The target was a type II toxin-antitoxin system VapC family toxin.

Target sequence: MISLDTNILVRYLTKDDTNILVRYLTKDDTVQYQKVVALFQKLHTDNEQDFISLLVVLEVNWVLAFSYKIPRNEIIHSLLTLLNFPFLTFEQANHLQQTLLYAQNNTFDLSDLLIACKSRSLDNLPVYTFDKKASRAEGFVLL

Starting minibinder sequence: QRRPSIKIEERIEGNIKAVIWFNPNLKPEYGRYPYFAFLNKGEGGYVRPLHGLKSLDEARKKVSEAIEELKKIPDAN

Computed backbone of the complex, before any changes:
């Protein structure tokens, strides 16, 4: 018996991590912020790691940009800061860091750069796009 | 292989406990700063994290500042 398919479970788990990171970064709800930092302390105390997928990073970027209207450069800085957390393990952390440093020196949509980061991590480049601007970024080819 | 964080020092002032840690898995030359701290006020109460600290001296300074801020917050239930 299979009650949930793997894609549904992955999306559910990344949604919870997205909420955790957004509460931490924005501090928009003091009660939820305290629950998040208590969780972070517990992960550290228990010597555990919380795995953060690139899907979670994409969703955090989307929420911060469109729900919170945070500027692109501040989102990049926040994500780079999260890479310093001792209890977070990021999917392809080195590729992610290089992608974020690249983003600091250009104006490409951060979502596009993160998509290319994921594709590069799977050895699945280039990413084909109809978007002329996006096609100028590393890893894209215009159709 | 991930190495566990190292406890550097602990400071207790009344009902505030602060612990400074070092994460040996971070490389400062890549802009990843290894010192961090957690402060707790009261039992099961307020938690204040500090992270991305460059040195033990900076960590001590930030912990002292955080302790003074926490003294101003009413005790948690």
């Amino acid at each position: 018996m299979i009650s949930l398919d793997t894609n549904i479970l992955v999306r559910y788990l990344t949604k919870d991590d997205t909420n955790i990171l957004v509460r931490y970064l924005t501090k928009d709800d003091t009660v939820q912020y305290q629950k998040v930092v208590a969780l972070f302390q517990k992960l550290h105390t228990d010597n555990e790691q919380d795995f953060i997928s690139l899907l979670v990073v994409l969703e955090v970027n989307w929420v911060l940009a469109f729900s919170y209207k945070i500027p692109r450069n501040e989102i990049i800085h926040s994500l780079l800061t999260l890479l310093n957390f001792p209890f977070l393990t990021f999917e392809q952390a080195n590729h992610l860091q290089q992608t974020l440093l690249y983003a600091q020196n250009n104006t490409f949509d951060l979502s596009d750069l993160l998509i290319a980061c994921k594709s590069r991590s799977l050895d699945n480049l280039p990413v084909y796009t109809f978007d002329k601007k996006a096609s100028r970024a590393e890893g894209f080819v215009l159709l | 292989q991930r190495r566990p964080s190292i406890k550097i020092e602990e400071r207790i002032e009344g009902n505030i406990k602060a612990v400074i840690w070092f994460n040996p898995n971070l490389k400062p030359e890549y802009g990843r700063y290894p010192y961090f701290a957690f402060l707790n006020k009261g039992e099961g109460g307020y938690v204040r994290p500090l992270h991305g600290l460059k040195s033990l001296d900076e960590a001590r300074k930030k912990v002292s500042e955080a302790i003074e801020e926490l003294k101003k917050i009413p005790d948690a239930n």

All structures and binding effects described here came from computation rather than experiment.

The first candidate carried R2K, in a loop near the binder's N-terminus, and its predicted affinity was essentially unchanged. Arginine had rested against target Q49. Lysine kept that contact and hydrogen-bonded to target Q49, T89 and the backbone of L88, while binder W21 lost its hydrogen bond to target H44. One long, positive side chain apparently served as well as another, and the starting design remained the incumbent.

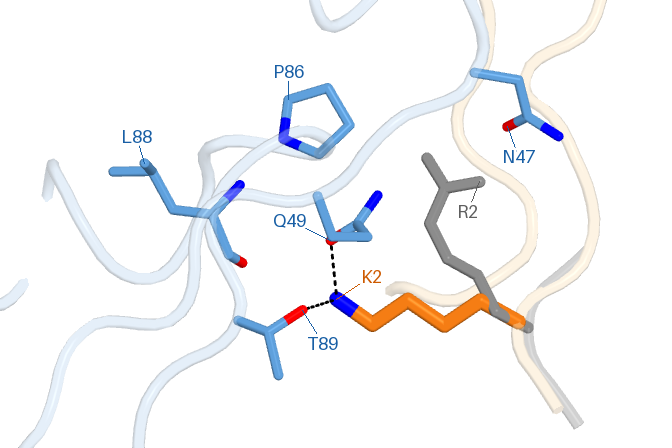
R2K near target Q49, L88 and T89, with the old side chain in gray, the new one in orange and target residues in blue. Only one of the repeated predictions is pictured each time, with dashes for its possible hydrogen bonds; only those that persist from model to model count as bonds in the text.

With N40T, in the binder's third strand, predicted affinity fell. Asparagine had hydrogen-bonded to target Q41, whereas threonine could not be placed reliably. Its shorter, branched side chain may have been unable to stand in for the amide. N40 stayed.

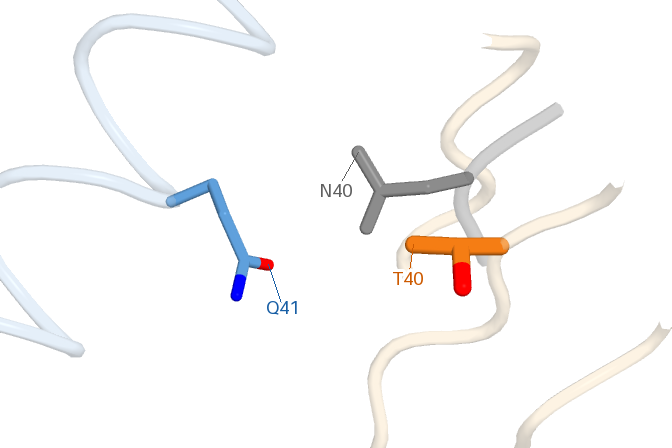
N40T beside target Q41.

R2G, back in the N-terminal loop, came out behind in the prediction and was dropped. It removed the side chain that had lain against target Q49, and the resulting geometry was uncertain. Since lysine had been tolerated, the position probably benefited from length or positive charge, neither of which glycine offers.

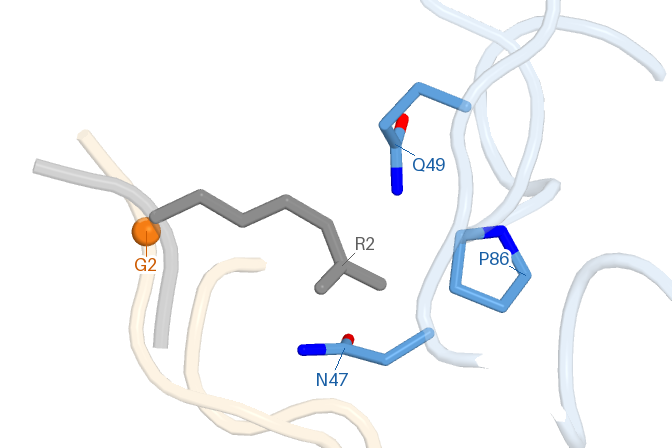
R2G with target N47, Q49 and P86.

The loop substitution L26S was predicted to boost binding. Leucine had leaned on target N84, while serine made no lasting contact with the target. Elsewhere, binder R32 gained a hydrogen bond to target N94. A small polar residue may have suited the surroundings of N84 better than a hydrophobic one, or let the loop settle differently. This candidate became the incumbent.

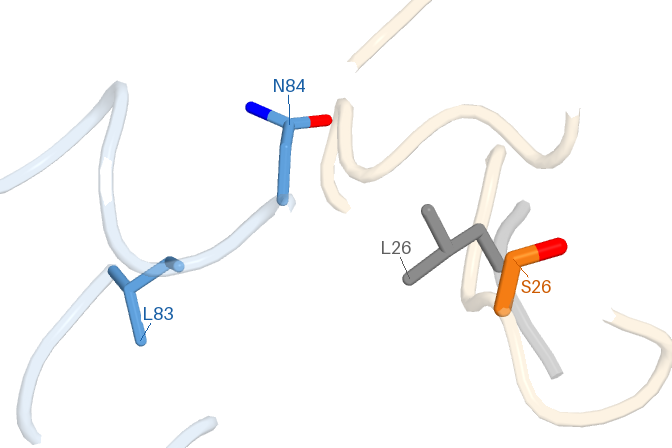
L26S near target L83 and N84.

H51L, in another binder loop, left predicted affinity about where it was. Histidine had hydrogen-bonded to target Y24 and packed against T81 and F85; leucine lay against target F85 and F87. Hydrophobic contact with those rings plausibly offset the lost hydrogen bond. The incumbent kept H51.

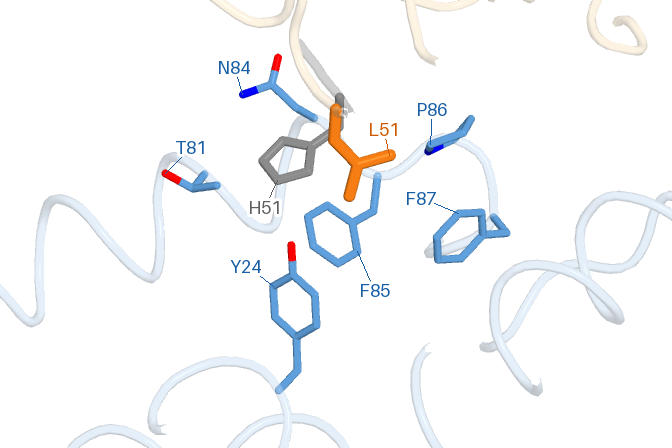
H51L among target Y24, T81, F85 and F87.

The candidate with N40D, in the third strand, was expected to be a weaker binder. The hydrogen bond to target Q41 disappeared with nothing stable in its place, and binder V47 lost contact with target A38. Aspartate matches asparagine in shape but is charged and lacks a side-chain hydrogen-bond donor, which suggested that the amide itself mattered. It was not kept.

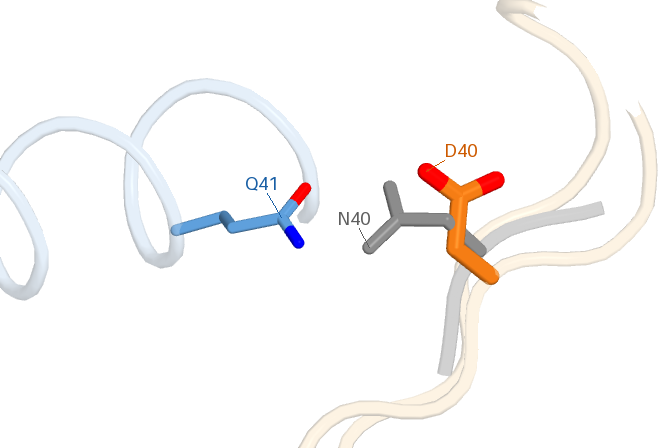
N40D next to target Q41.

Y30Q, in a binder loop, was inferior by the score. Both residues hydrogen-bonded to target Q97 through their own backbone, but only tyrosine also packed against N94 and Q97 on that helix. Binder V47 again lost touch with target A38. The broad ring seemed to provide a surface that glutamine could not, and Y30 was retained.

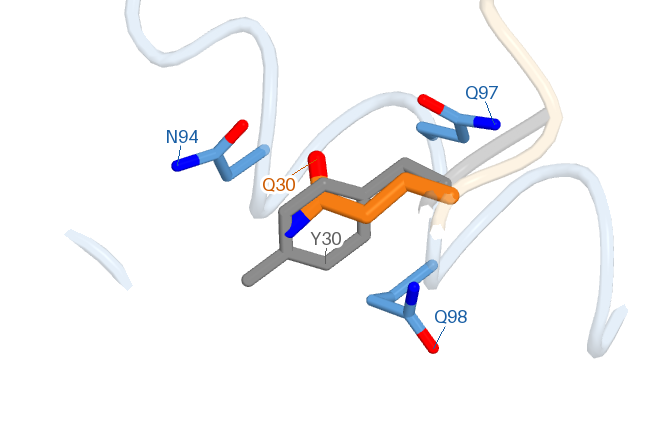
Y30Q alongside target N94, Q97 and Q98.

Predicted affinity fell sharply with F36Q, in the third strand. Phenylalanine had sat against target H44 and P86, both ring-shaped residues that pack well with an aromatic face. The model gave no trustworthy placement for glutamine, so the loss of that packing was a likely cause rather than an established one. F36 stayed.

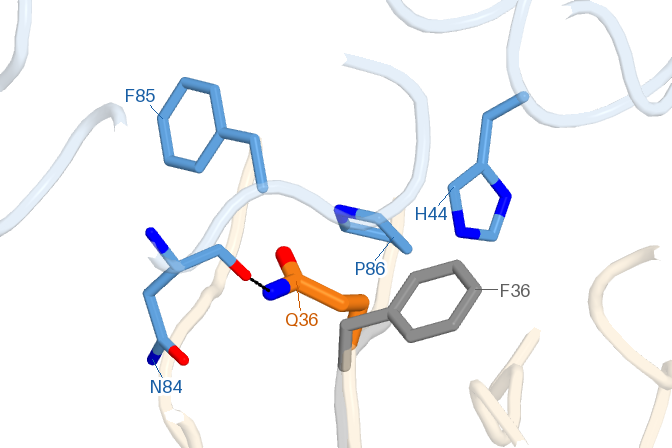
F36Q with target H44, N84, F85 and P86.

G45S, in the loop before the binder's fourth strand, came out about level in the prediction. Serine, like glycine, only grazed target Q34, so its hydroxyl gained no partner on the target. Binder V47 lost its contact with target A38 at no evident cost, and the incumbent stood.

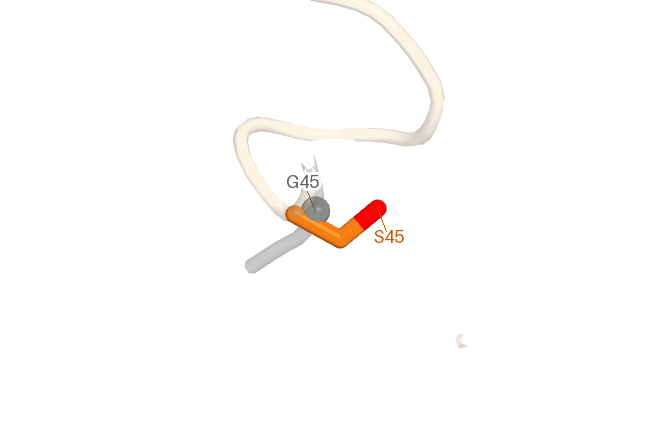
G45S, with no target residue near enough to be drawn.

P4H, in the N-terminal loop, was predicted to diminish binding. Histidine packed against target N47, which proline had only brushed, and binder R32 and F38 gained contacts with target N84 and V37, respectively. However, binder W21 lost its hydrogen bond to target H44. That loss or the removal of proline's rigidity may have outweighed the gains, but the contacts gave no clear answer. P4 was retained.

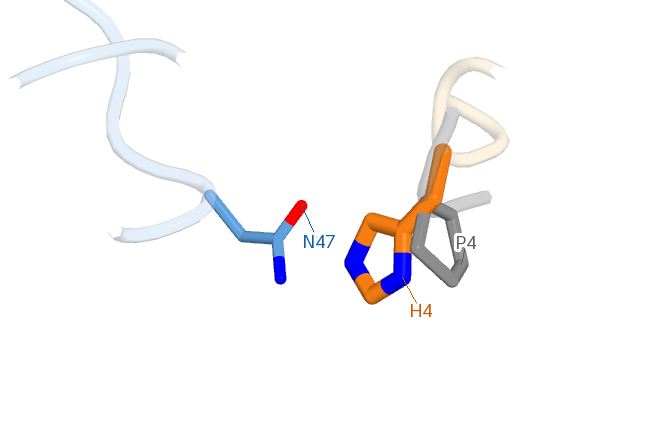
P4H beside target N47.

The loop substitution G45I made no appreciable difference to predicted affinity and was not carried forward. Even this bulky side chain only skimmed target Q34, and the contact between binder V47 and target A38 lapsed again. Together with the serine result, this suggested that position 45 lay outside the working interface.

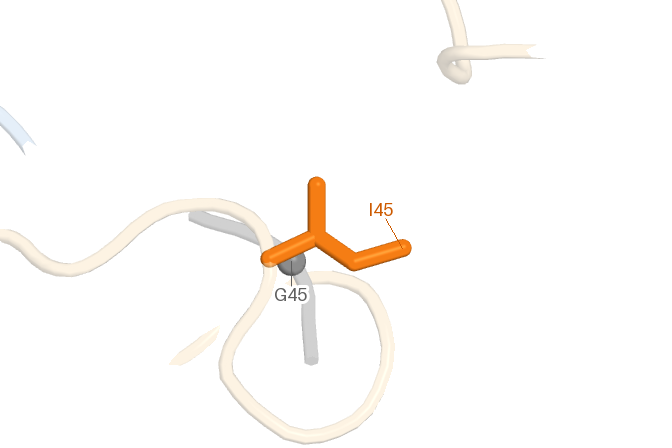
G45I, shown without target residues because none lay close enough.

With R32Q, in a binder loop, predicted affinity rose. Arginine had packed against target L83 and Q97 and hydrogen-bonded to N94 and Q97, whereas glutamine rested on target N84. Other contacts shifted too: binder R2 gained a hydrogen bond to the backbone of target L88, and binder S5 both packed against and hydrogen-bonded to target H44. In exchange, the binder lost W21's hydrogen bond to target H44, N23's contact with target P86 and Y30's backbone hydrogen bond to target Q97. The benefit may have come from this wider rearrangement, as the local contacts did not explain it. The new incumbent carried L26S and R32Q.

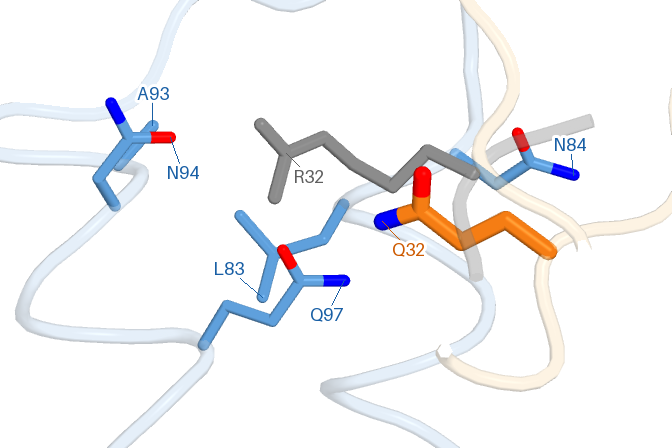
R32Q among target L83, N84, N94 and Q97.

P49M, in the fourth strand, came out ahead in the prediction. Proline had touched target V37, while methionine reached the aromatic cluster of target Y24, F85 and F87. Binder Q32 also gained a hydrogen bond to the backbone of target L80. A long, flexible hydrophobic side chain probably fitted against rings that proline was too compact to reach. P49M joined the incumbent.

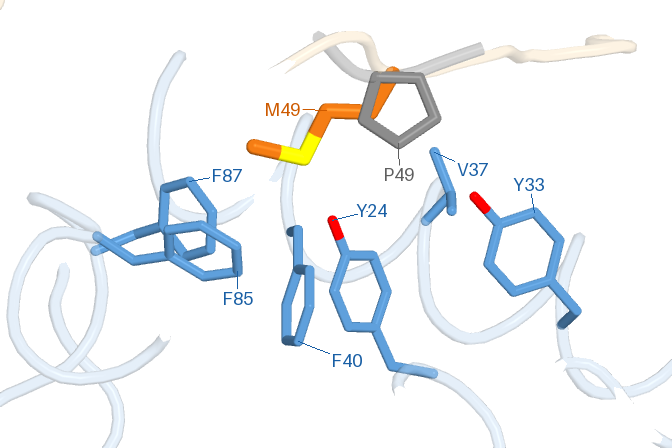
P49M with target Y24, V37, F85 and F87.

The candidate carrying F38L, in the third strand, was expected to be a much weaker binder. Phenylalanine had spanned target V37, F40, Q41, H44 and F87, but leucine kept only Q41 and H44. Binder S5 also lost its hydrogen bond to target H44, although binder H51 gained packing against target Y24 and T81. Being hydrophobic was apparently not enough without the ring's reach into the nonpolar patch. F38 stayed.

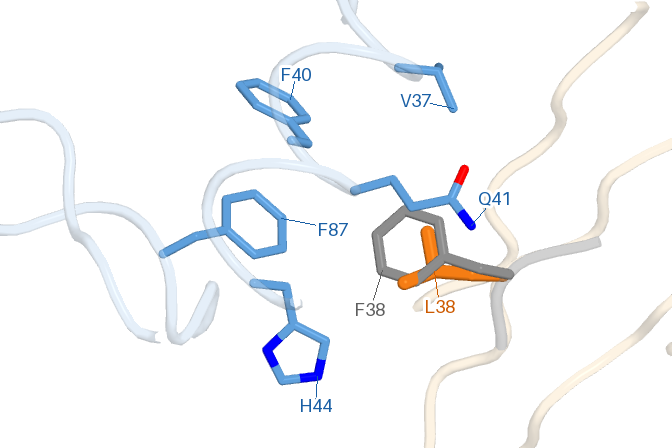
F38L among target V37, F40, Q41, H44 and F87.

N40Y, on the same strand, was inferior by the score. Tyrosine lay against target Q41 instead of hydrogen-bonding to it, and binder S5 lost its bond to target H44. New packing of binder M49 on target V37, and of binder H51 on target Y24 and T81, did not make up the difference. As with threonine and aspartate, the result pointed to a preference for asparagine's amide, which was kept.

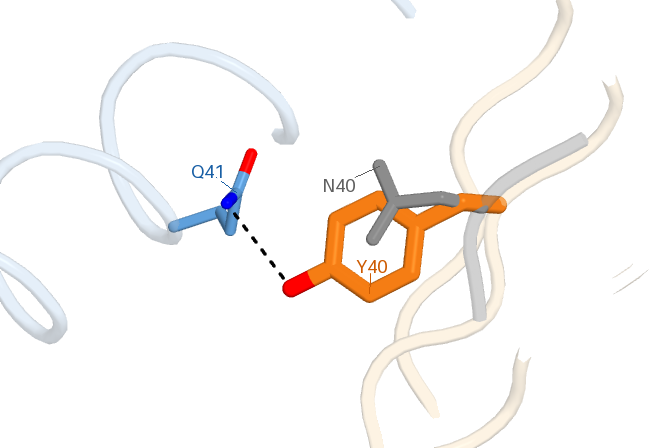
N40Y next to target Q41.

G52N, in the loop after the fourth strand, was predicted to boost binding. Glycine had made no consistent contact, whereas asparagine hydrogen-bonded to target N84. Binder M49 also gained packing against target V37, and binder H51 against target Y24 and T81. Because those same packing gains had accompanied N40Y, the new hydrogen bond seemed the likelier source of the benefit. G52N was carried forward.

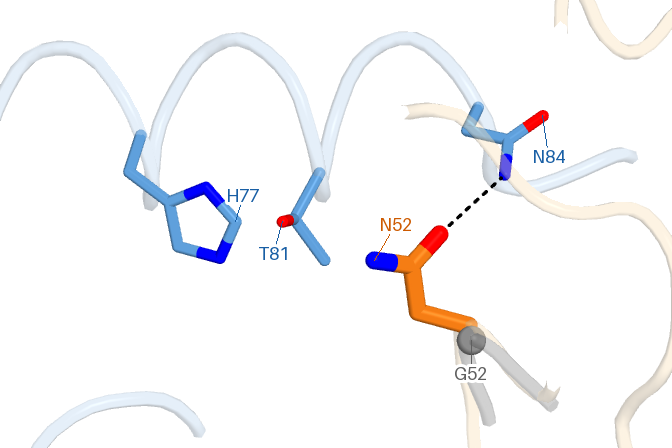
G52N near target H77, T81 and N84.

The best design of the series combined L26S, R32Q, P49M and G52N. It came out far ahead of the starting design in the prediction, and its interface was modelled with confidence.

Final sequence: QRRPSIKIEERIEGNIKAVIWFNPNSKPEYGQYPYFAFLNKGEGGYVRMLHNLKSLDEARKKVSEAIEELKKIPDAN

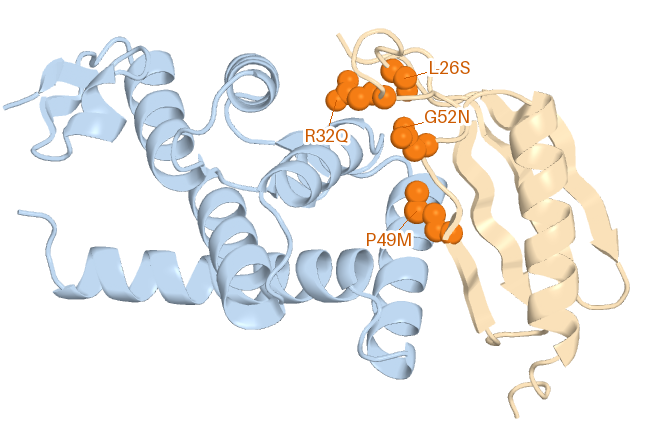
The whole final complex, with the target in pale blue, the binder in pale orange and the side chains that differ from the start as orange spheres.

Against this target, the predictions favored a hydrophobic center on the binder's third and fourth strands. They preferred aromatic rings at binder position 36, against target H44 and P86, and at 38, against the patch around target V37, F40 and F87. At 49 they favored a long, flexible hydrophobic residue that could reach target Y24, F85 and F87.

Around that center, the predictions mostly favored neutral polar side chains. Binder N40 paired with target Q41, while binder S26, Q32 and N52 gathered around target N84, with S26 and N52 both hydrogen-bonding to it in the final model. A long, positive residue at binder position 2, proline at 4 and tyrosine at 30 were also preferred. Position 51 accepted histidine or leucine, and 45 was indifferent to the residues tried.

The changes to avoid, by these predictions, were above all the loss of the ring at binder position 36 or 38. Smaller penalties came with replacing the amide at 40, stripping the side chain from 2, putting histidine at 4 or glutamine at 30, and leaving leucine at 26 or arginine at 32.